Nanobody variants against a carrier domain-containing protein

The target was a carrier domain-containing protein from Streptomycetaceae.

Target sequence, possibly one domain of the protein: MSDVITTLRPLVARVAQRTPDDLTADTRFAGLGSWGSLAAMRLLAAVEQSYGVQLDLRSYMKLETVGELADEIGRRLAAPTAHAG

Starting nanobody, numbered sequentially along the chain: EVQLLESGGGEVQPGGSLRLSCAASGFAVSTNVMSWYRQAPGKQREWVSTILADGSTLYAESVKGRFTISRDNAKNTLYLQMSSLRAEDTAVYYCAKRGFEFDPSTGQGKNQLYWGQGTLVTVKP

Co-folded model of the target and the binder:
């Protein structure tokens, strides 16, 4: 899921008010200035809308790095919830 | 009503190419997250590719470099261009719409995945 990190960086950058080039898989959310529960919830909403996935909130709040979030997004893409239309 | 109709499946030789189409109605492909999934006999459905609303594309590692997801917004149609096909690509391919919808039965919004009926791709041994 290396493509996920590439598409995730701009979302994180917008929420953290940073340029995407400053962000890597090892970047820790706590190391981004102004990071708190509001920023975390803004990122969650952006991720769920942008990728069309639903993340478990407790697991999400435990993620420490951008790379860990990218991995979780990839797992959710790989294990979809079916809906009959 | 959301409807998805896949087409373009068929038999192909190893190394061959095929383009799948997914005609969408009830929503605009251009503003939604769209995906392809596939299910081989006896296996679970697996993710193949996703195109995000902004046009960015994601691929499963097993198809990266061989498959290309795209869309034609004027025709409201999603495509999967498959090349360098292998026997392990044999599967029913499903178009899927990802989206956030309010669920009146729970009173909450949720992300939902809508499926088409599938189109069979067979890569001959």
């Amino acid at each position: 899921m290396s493509d996920v990190i590439t598409t995730l960086r701009p979302l994180v950058a917008r929420v953290a008010q940073r340029t995407p080039d400053d962000l890597t898989a090892d970047t820790r959310f706590a190391g981004l200035g102004s990071w708190g529960s509001l920023a975390a919830m803004r990122l969650l909403a952006a991720v769920e809308q942008s990728y069309g996935v639903q993340l478990d909130l407790r697991s999400y709040m435990k993620l420490e790095t951008v790379g860990e979030l990218a991995d979780e997004i990839g797992r959710r893409l790989a294990a979809p919830t079916a809906h009959a239309g | 009503e959301v409807q998805l109709l896949e087409s373009g499946g068929g038999e192909v030789q190893p190394g061959g190419s095929l383009r799948l189409s997914c005609a969408a109605s009830g929503f605009a492909v251009s503003t939604n997250v769209m995906s392809w999934y596939r299910q081989a006999p006896g296996k679970q459905r697996e993710w193949v590719s996703t195109i995000l609303a902004d046009g960015s594309t994601l691929y499963a590692e097993s198809v990266k470099g061989r498959f290309t997801i795209s869309r034609d917004n004027a025709k409201n149609t999603l495509y999967l261009q498959m090349s360098s096909l292998r026997a392990e690509d044999t599967a029913v391919y499903y178009c899927a719409k990802r989206g956030f919808e309010f669920d009146p039965s729970t009173g909450q919004g949720k992300n939902q995945l809508y499926w088409g009926q599938g189109t069979l791709v067979t890569v001959k041994p």

All structures and binding outcomes described here were predicted computationally, and none was measured.

1. The nanobody mutant R98F/Q112I gave a large predicted loss in binding against the starting design, which served as the reference. In CDR3, R98 had hydrogen-bonded to the backbone of target G52 and L77 and rested against L77, while Q112 had only grazed target H83. The mutant could not be placed reliably on the target. Phenylalanine cannot form arginine's side-chain hydrogen bonds, but this pair alone did not show which replacement was responsible.

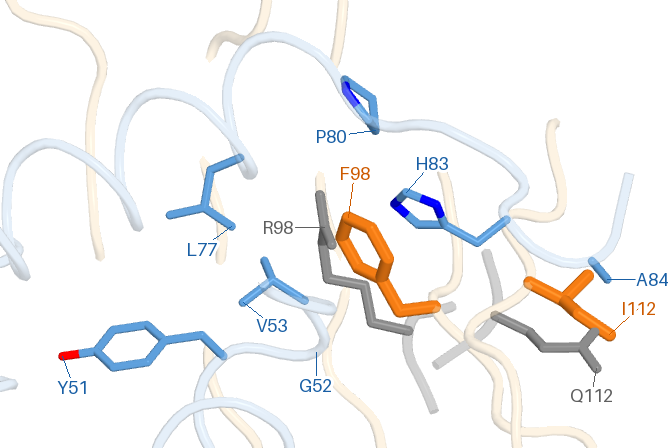
R98F/Q112I near target Y51, G52, L77 and H83, with old side chains in gray, new ones in orange and target residues in blue. These views use one predicted model apiece and draw its polar contacts as dashes; the text goes by what most predictions agree on, which may be fewer bonds.

2. D54N/Q112I left predicted binding about level and was not retained. Binder position 54, in CDR2, made no steady contact in either form. I112 lay against target A82, H83 and A84, and binder L113 gained backbone hydrogen bonds to A82 and A84, without evident benefit. The tolerance of Q112I here pointed to R98F as the likely cause of the preceding loss.

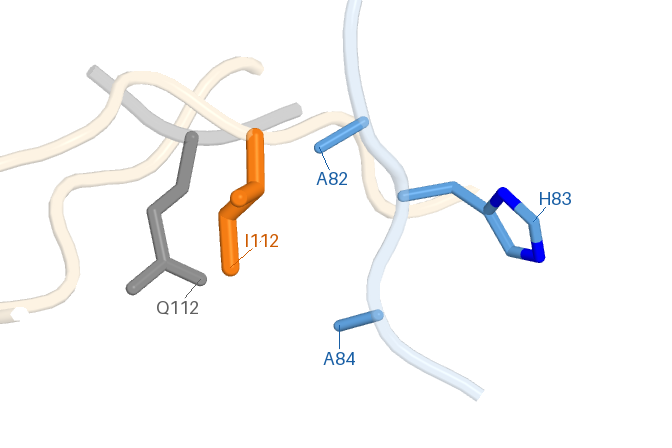
Q112I beside target A82, H83 and A84.

3. R98L produced a large predicted loss, and no dependable binding mode emerged. Leucine is hydrophobic but lacks the reach of arginine and the guanidinium group that had bonded to the backbone of target G52 and L77. Nonpolar contact alone appeared insufficient at this position.

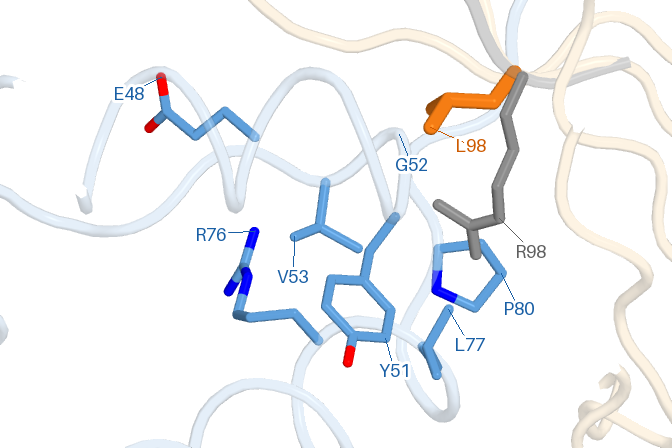
R98L overlaid on the reference pose, near target Y51, G52, V53 and L77.

4. With L52I, predicted binding was essentially unchanged, and the reference stood. In CDR2, isoleucine covered target T7 and Y51 as leucine had. Binder A53 gained a backbone hydrogen bond to target S50, while binder Y59 lost one to target D3. The site seemed to accept either branching pattern in an aliphatic side chain of this size.

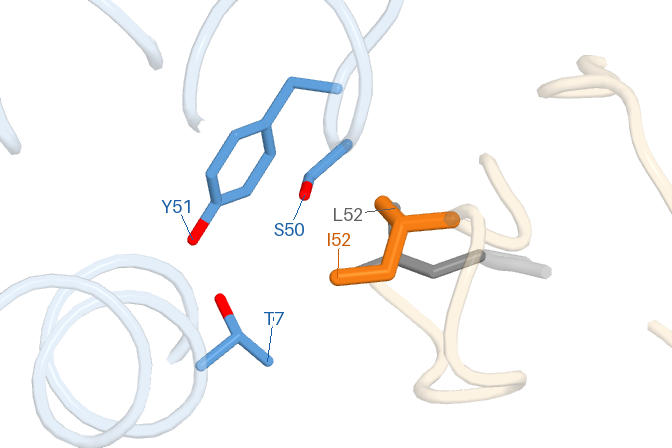
L52I with target T7, S50 and Y51.

5. L113H was neutral in the prediction and was not kept. In CDR3, leucine's contact with target P80 gave way to a histidine that touched and hydrogen-bonded to target T81, with a backbone bond to target H83. Binder W115 also lost its contact with P80, so the new polar interactions may only have offset lost nonpolar ones.

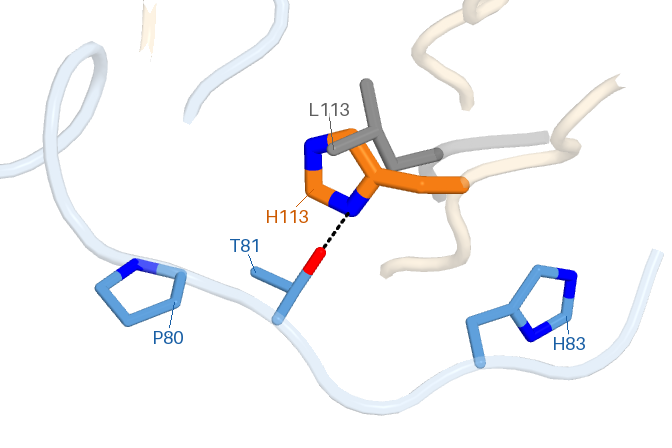
L113H with target P80, T81 and H83.

6. A predicted loss followed L58V. This CDR2 leucine had spanned target D3, V4, T7 and Y51, whereas the mutant had no well-defined position on the target. Valine is one carbon shorter and probably could not reach across the same patch.

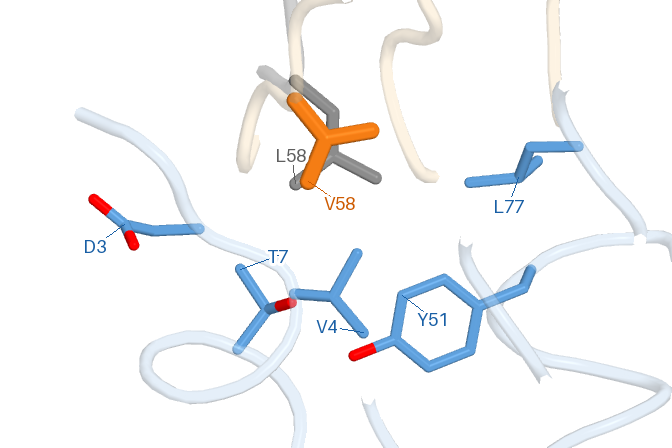
L58V near target D3, V4, T7 and Y51.

7. V33L resulted in a large predicted loss. V33, in CDR1, had sat against target Y51, and no reliable complex was obtained with leucine. Because both side chains are hydrophobic, the result suggested a limit on size or shape beside the tyrosine ring.

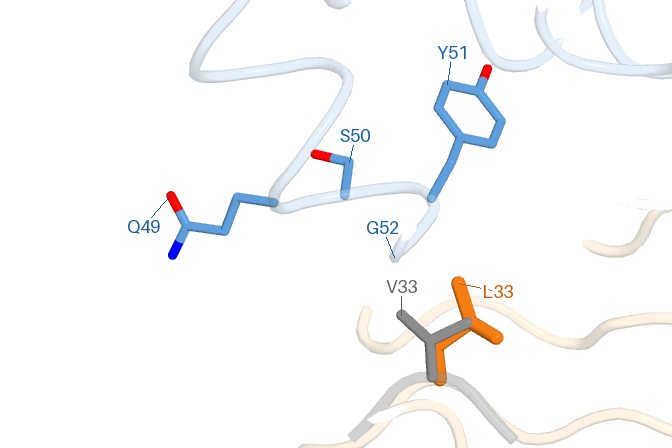
V33L beside target Q49, S50, Y51 and G52.

8. V33Q also brought a large predicted loss and left the binding mode unresolved. Glutamine substituted a longer, polar side chain for the valine next to target Y51. Leucine and glutamine differ in polarity but both extend further than valine, making crowding a plausible shared explanation.

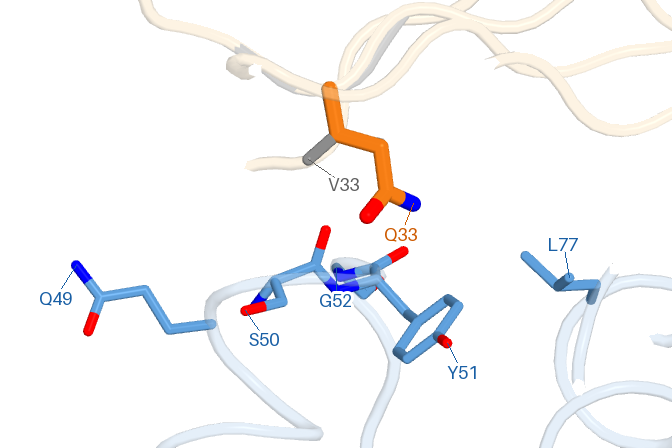
V33Q overlaid on the reference pose, near target S50, Y51, G52 and L77.

9. L113V yielded a predicted gain and became the reference. Leucine had rested on target P80, whereas valine only brushed target T81 and H83, and binder W115 gained contact with H83. The sparse contacts of valine did not explain the gain, although a smaller side chain may have let neighbouring residues settle more favorably.

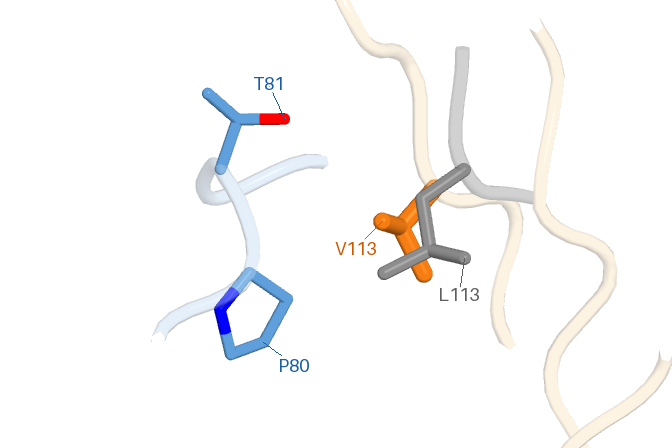
L113V with target P80 and T81.

10. R98L, now on the L113V background, again gave a large predicted loss. In the reference, arginine hydrogen-bonded to the backbone of target G52 and lay against G52 and L77. The leucine mutant could not be positioned with confidence, suggesting that the need for arginine had persisted.

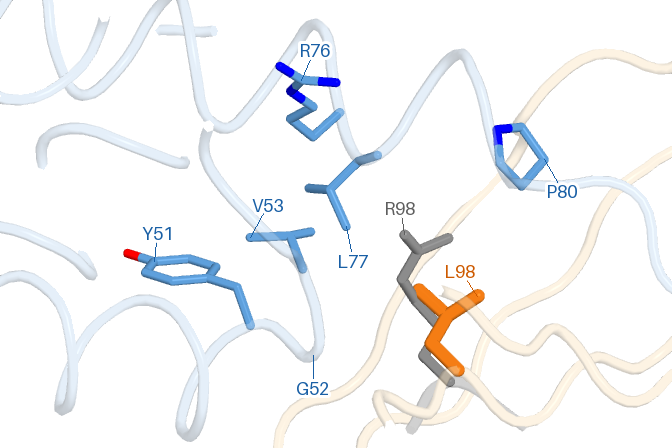
R98L overlaid on the reference pose, near target G52, R76, L77 and P80.

11. Y59S made no appreciable difference to predicted binding and was not adopted. The CDR2 tyrosine had made only marginal contact with target D3. Serine formed a backbone hydrogen bond to D3, and binder L58 gained contact with target T7. The aromatic ring therefore seemed to contribute little.

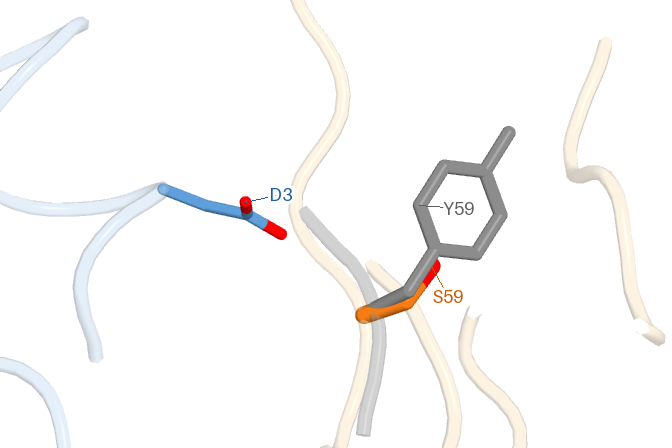
Y59S beside target D3.

12. R98K/V113W led to a large predicted loss. Lysine preserved the hydrogen bond and contact with target G52 but lacked arginine's contact with target L77. Tryptophan leaned on target P80, in place of valine's light contacts with T81 and H83. Binder N111 also lost its contact with target V53 and its backbone bond to Q54. Either the shorter cation or the bulky indole could have been responsible.

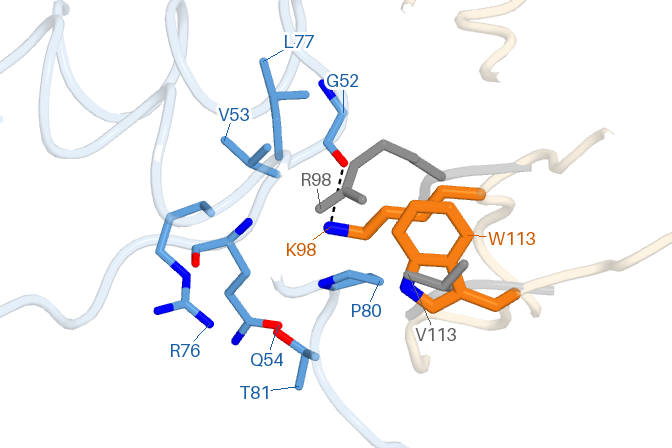
R98K/V113W near target G52, V53, Q54, L77 and P80.

13. F100V/Q108R produced a predicted gain, and both CDR3 replacements joined L113V in the reference. F100 had contacted target Q54, whereas V100 lay against target E48 and V53. Neither glutamine nor arginine at binder position 108 made a steady contact in this comparison. The altered packing may have helped, but neither replacement was tested alone.

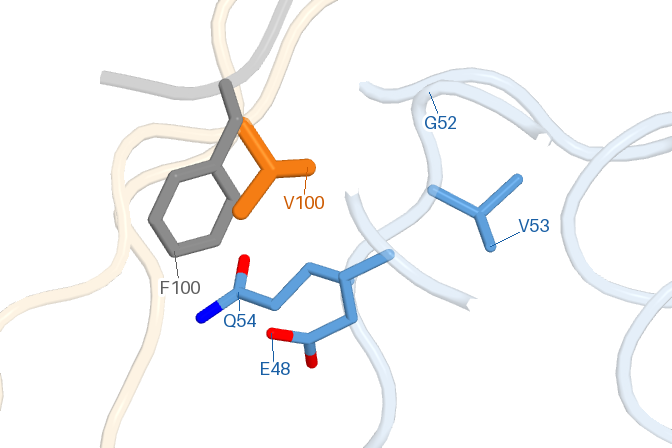
F100V with target E48, G52, V53 and Q54.

14. V113S showed a predicted loss. In the current reference, V113 made a backbone hydrogen bond to target H83, while serine only skimmed target T81, H83 and A84. Since that bond did not use the valine side chain, valine may have acted indirectly, its branching favoring an extended backbone.

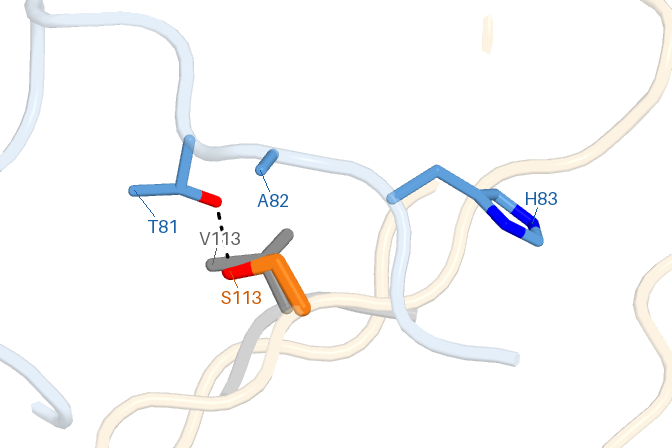
V113S with target T81, A82 and H83.

15. For N111Y/V113I, the prediction was about even, and the reference was kept. In CDR3, N111 had touched target Q54 and formed a backbone bond to it, whereas tyrosine spread across target E48, V53 and Q54 without that bond. I113 contacted target P80 but lacked the bond to H83, and binder G109 lost its backbone bond to Q54. Broader packing may have balanced the lost hydrogen bonds.

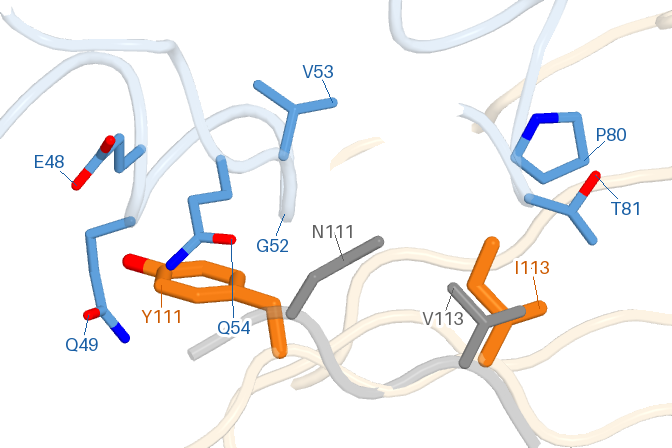
N111Y/V113I near target E48, V53, Q54 and P80.

16. A predicted gain came with N111L, which was carried into the reference. Leucine made only glancing contacts with target G52, V53 and Q54, and the backbone bond from this position to Q54 was absent. The contacts did not account for the improvement.

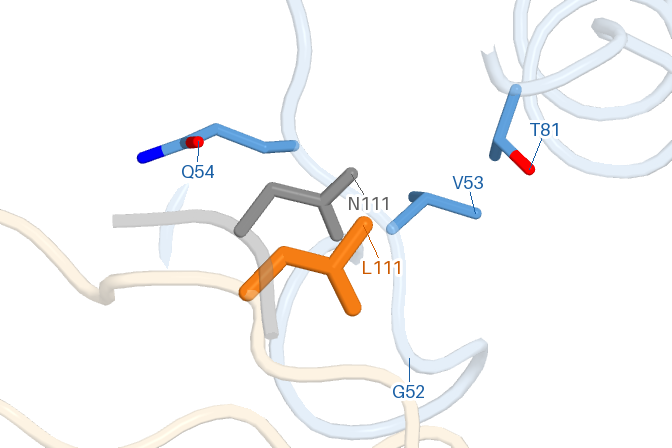
N111L with target G52, V53, Q54 and T81.

17. L52A/R108E caused a large predicted loss, with no trustworthy model of the complex. Binder L52 had covered target T7 and Y51, and in this reference R108 formed a salt bridge with target E48 and a hydrogen bond to the backbone of target L55. Alanine removed most of a hydrophobic side chain, while glutamate would be expected to repel E48. The two effects could not be separated.

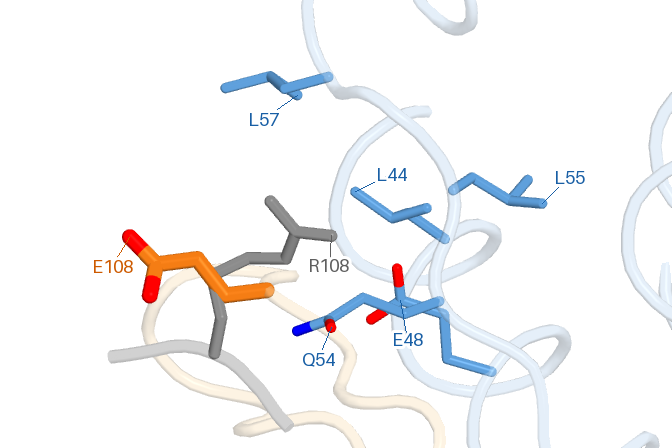
R108E overlaid on the reference pose, near target L44, E48, Q54, L55 and L57.

18. L52D gave a large predicted loss and no reliable placement on the target. Aspartate put a short, charged side chain where leucine had met target T7 and Y51. Given the tolerance of isoleucine, this suggested that the patch needed nonpolar bulk and was poorly suited to burying a carboxylate.

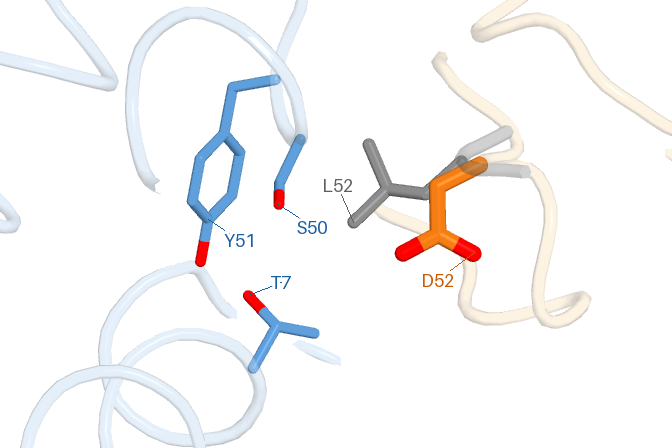
L52D overlaid on the reference pose, near target T7, S50 and Y51.

The best design overall was mutant 16, which carried F100V/Q108R/N111L/L113V. It showed a large predicted gain over the starting nanobody, and its interface was modelled with confidence.

Final sequence: EVQLLESGGGEVQPGGSLRLSCAASGFAVSTNVMSWYRQAPGKQREWVSTILADGSTLYAESVKGRFTISRDNAKNTLYLQMSSLRAEDTAVYYCAKRGVEFDPSTGRGKLQVYWGQGTLVTVKP

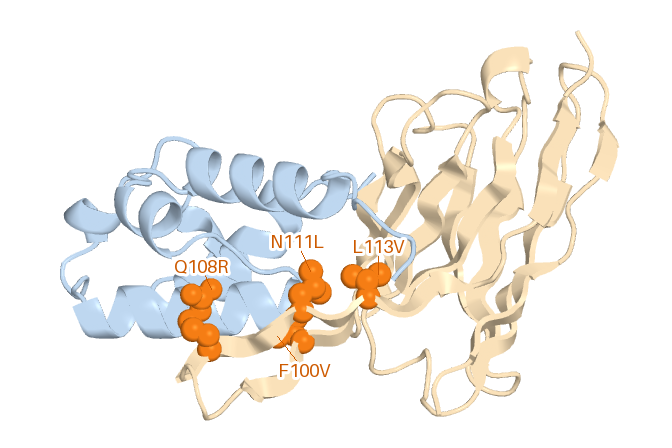
The final complex, with the target in pale blue, the binder in pale orange and side chains that differ from the start as orange spheres.

The predictions favored a binder that surrounded target Y51 with closely fitted aliphatic side chains: a compact valine at position 33, leucine or isoleucine at 52, and leucine at 58. They also favored arginine at binder position 98, bonded to the backbone of target G52 and lying against L77. Two framework residues, neither of them varied, completed this surface, with Y37 hydrogen-bonding to the backbone of target L77 and W47 resting on L77 and A78.

Elsewhere in CDR3, the predictions favored V100 and R108 as a pair. In the final model, V100 contacted target G52, R108 engaged target E48 and the L55 backbone, and the backbone of binder G109 bonded to target Q54. Leucine at binder position 111 and valine at 113 were preferred despite making little direct contact, whereas added contacts with target T81 to A84 did not reliably bring a predicted gain.

The binder replacements to avoid, according to the predictions, were longer side chains at 33, aspartate at 52, shortening to valine at 58, serine at 113 and removal of arginine at 98. A52, E108 and W113 were also suspect, although each appeared only in a double mutant.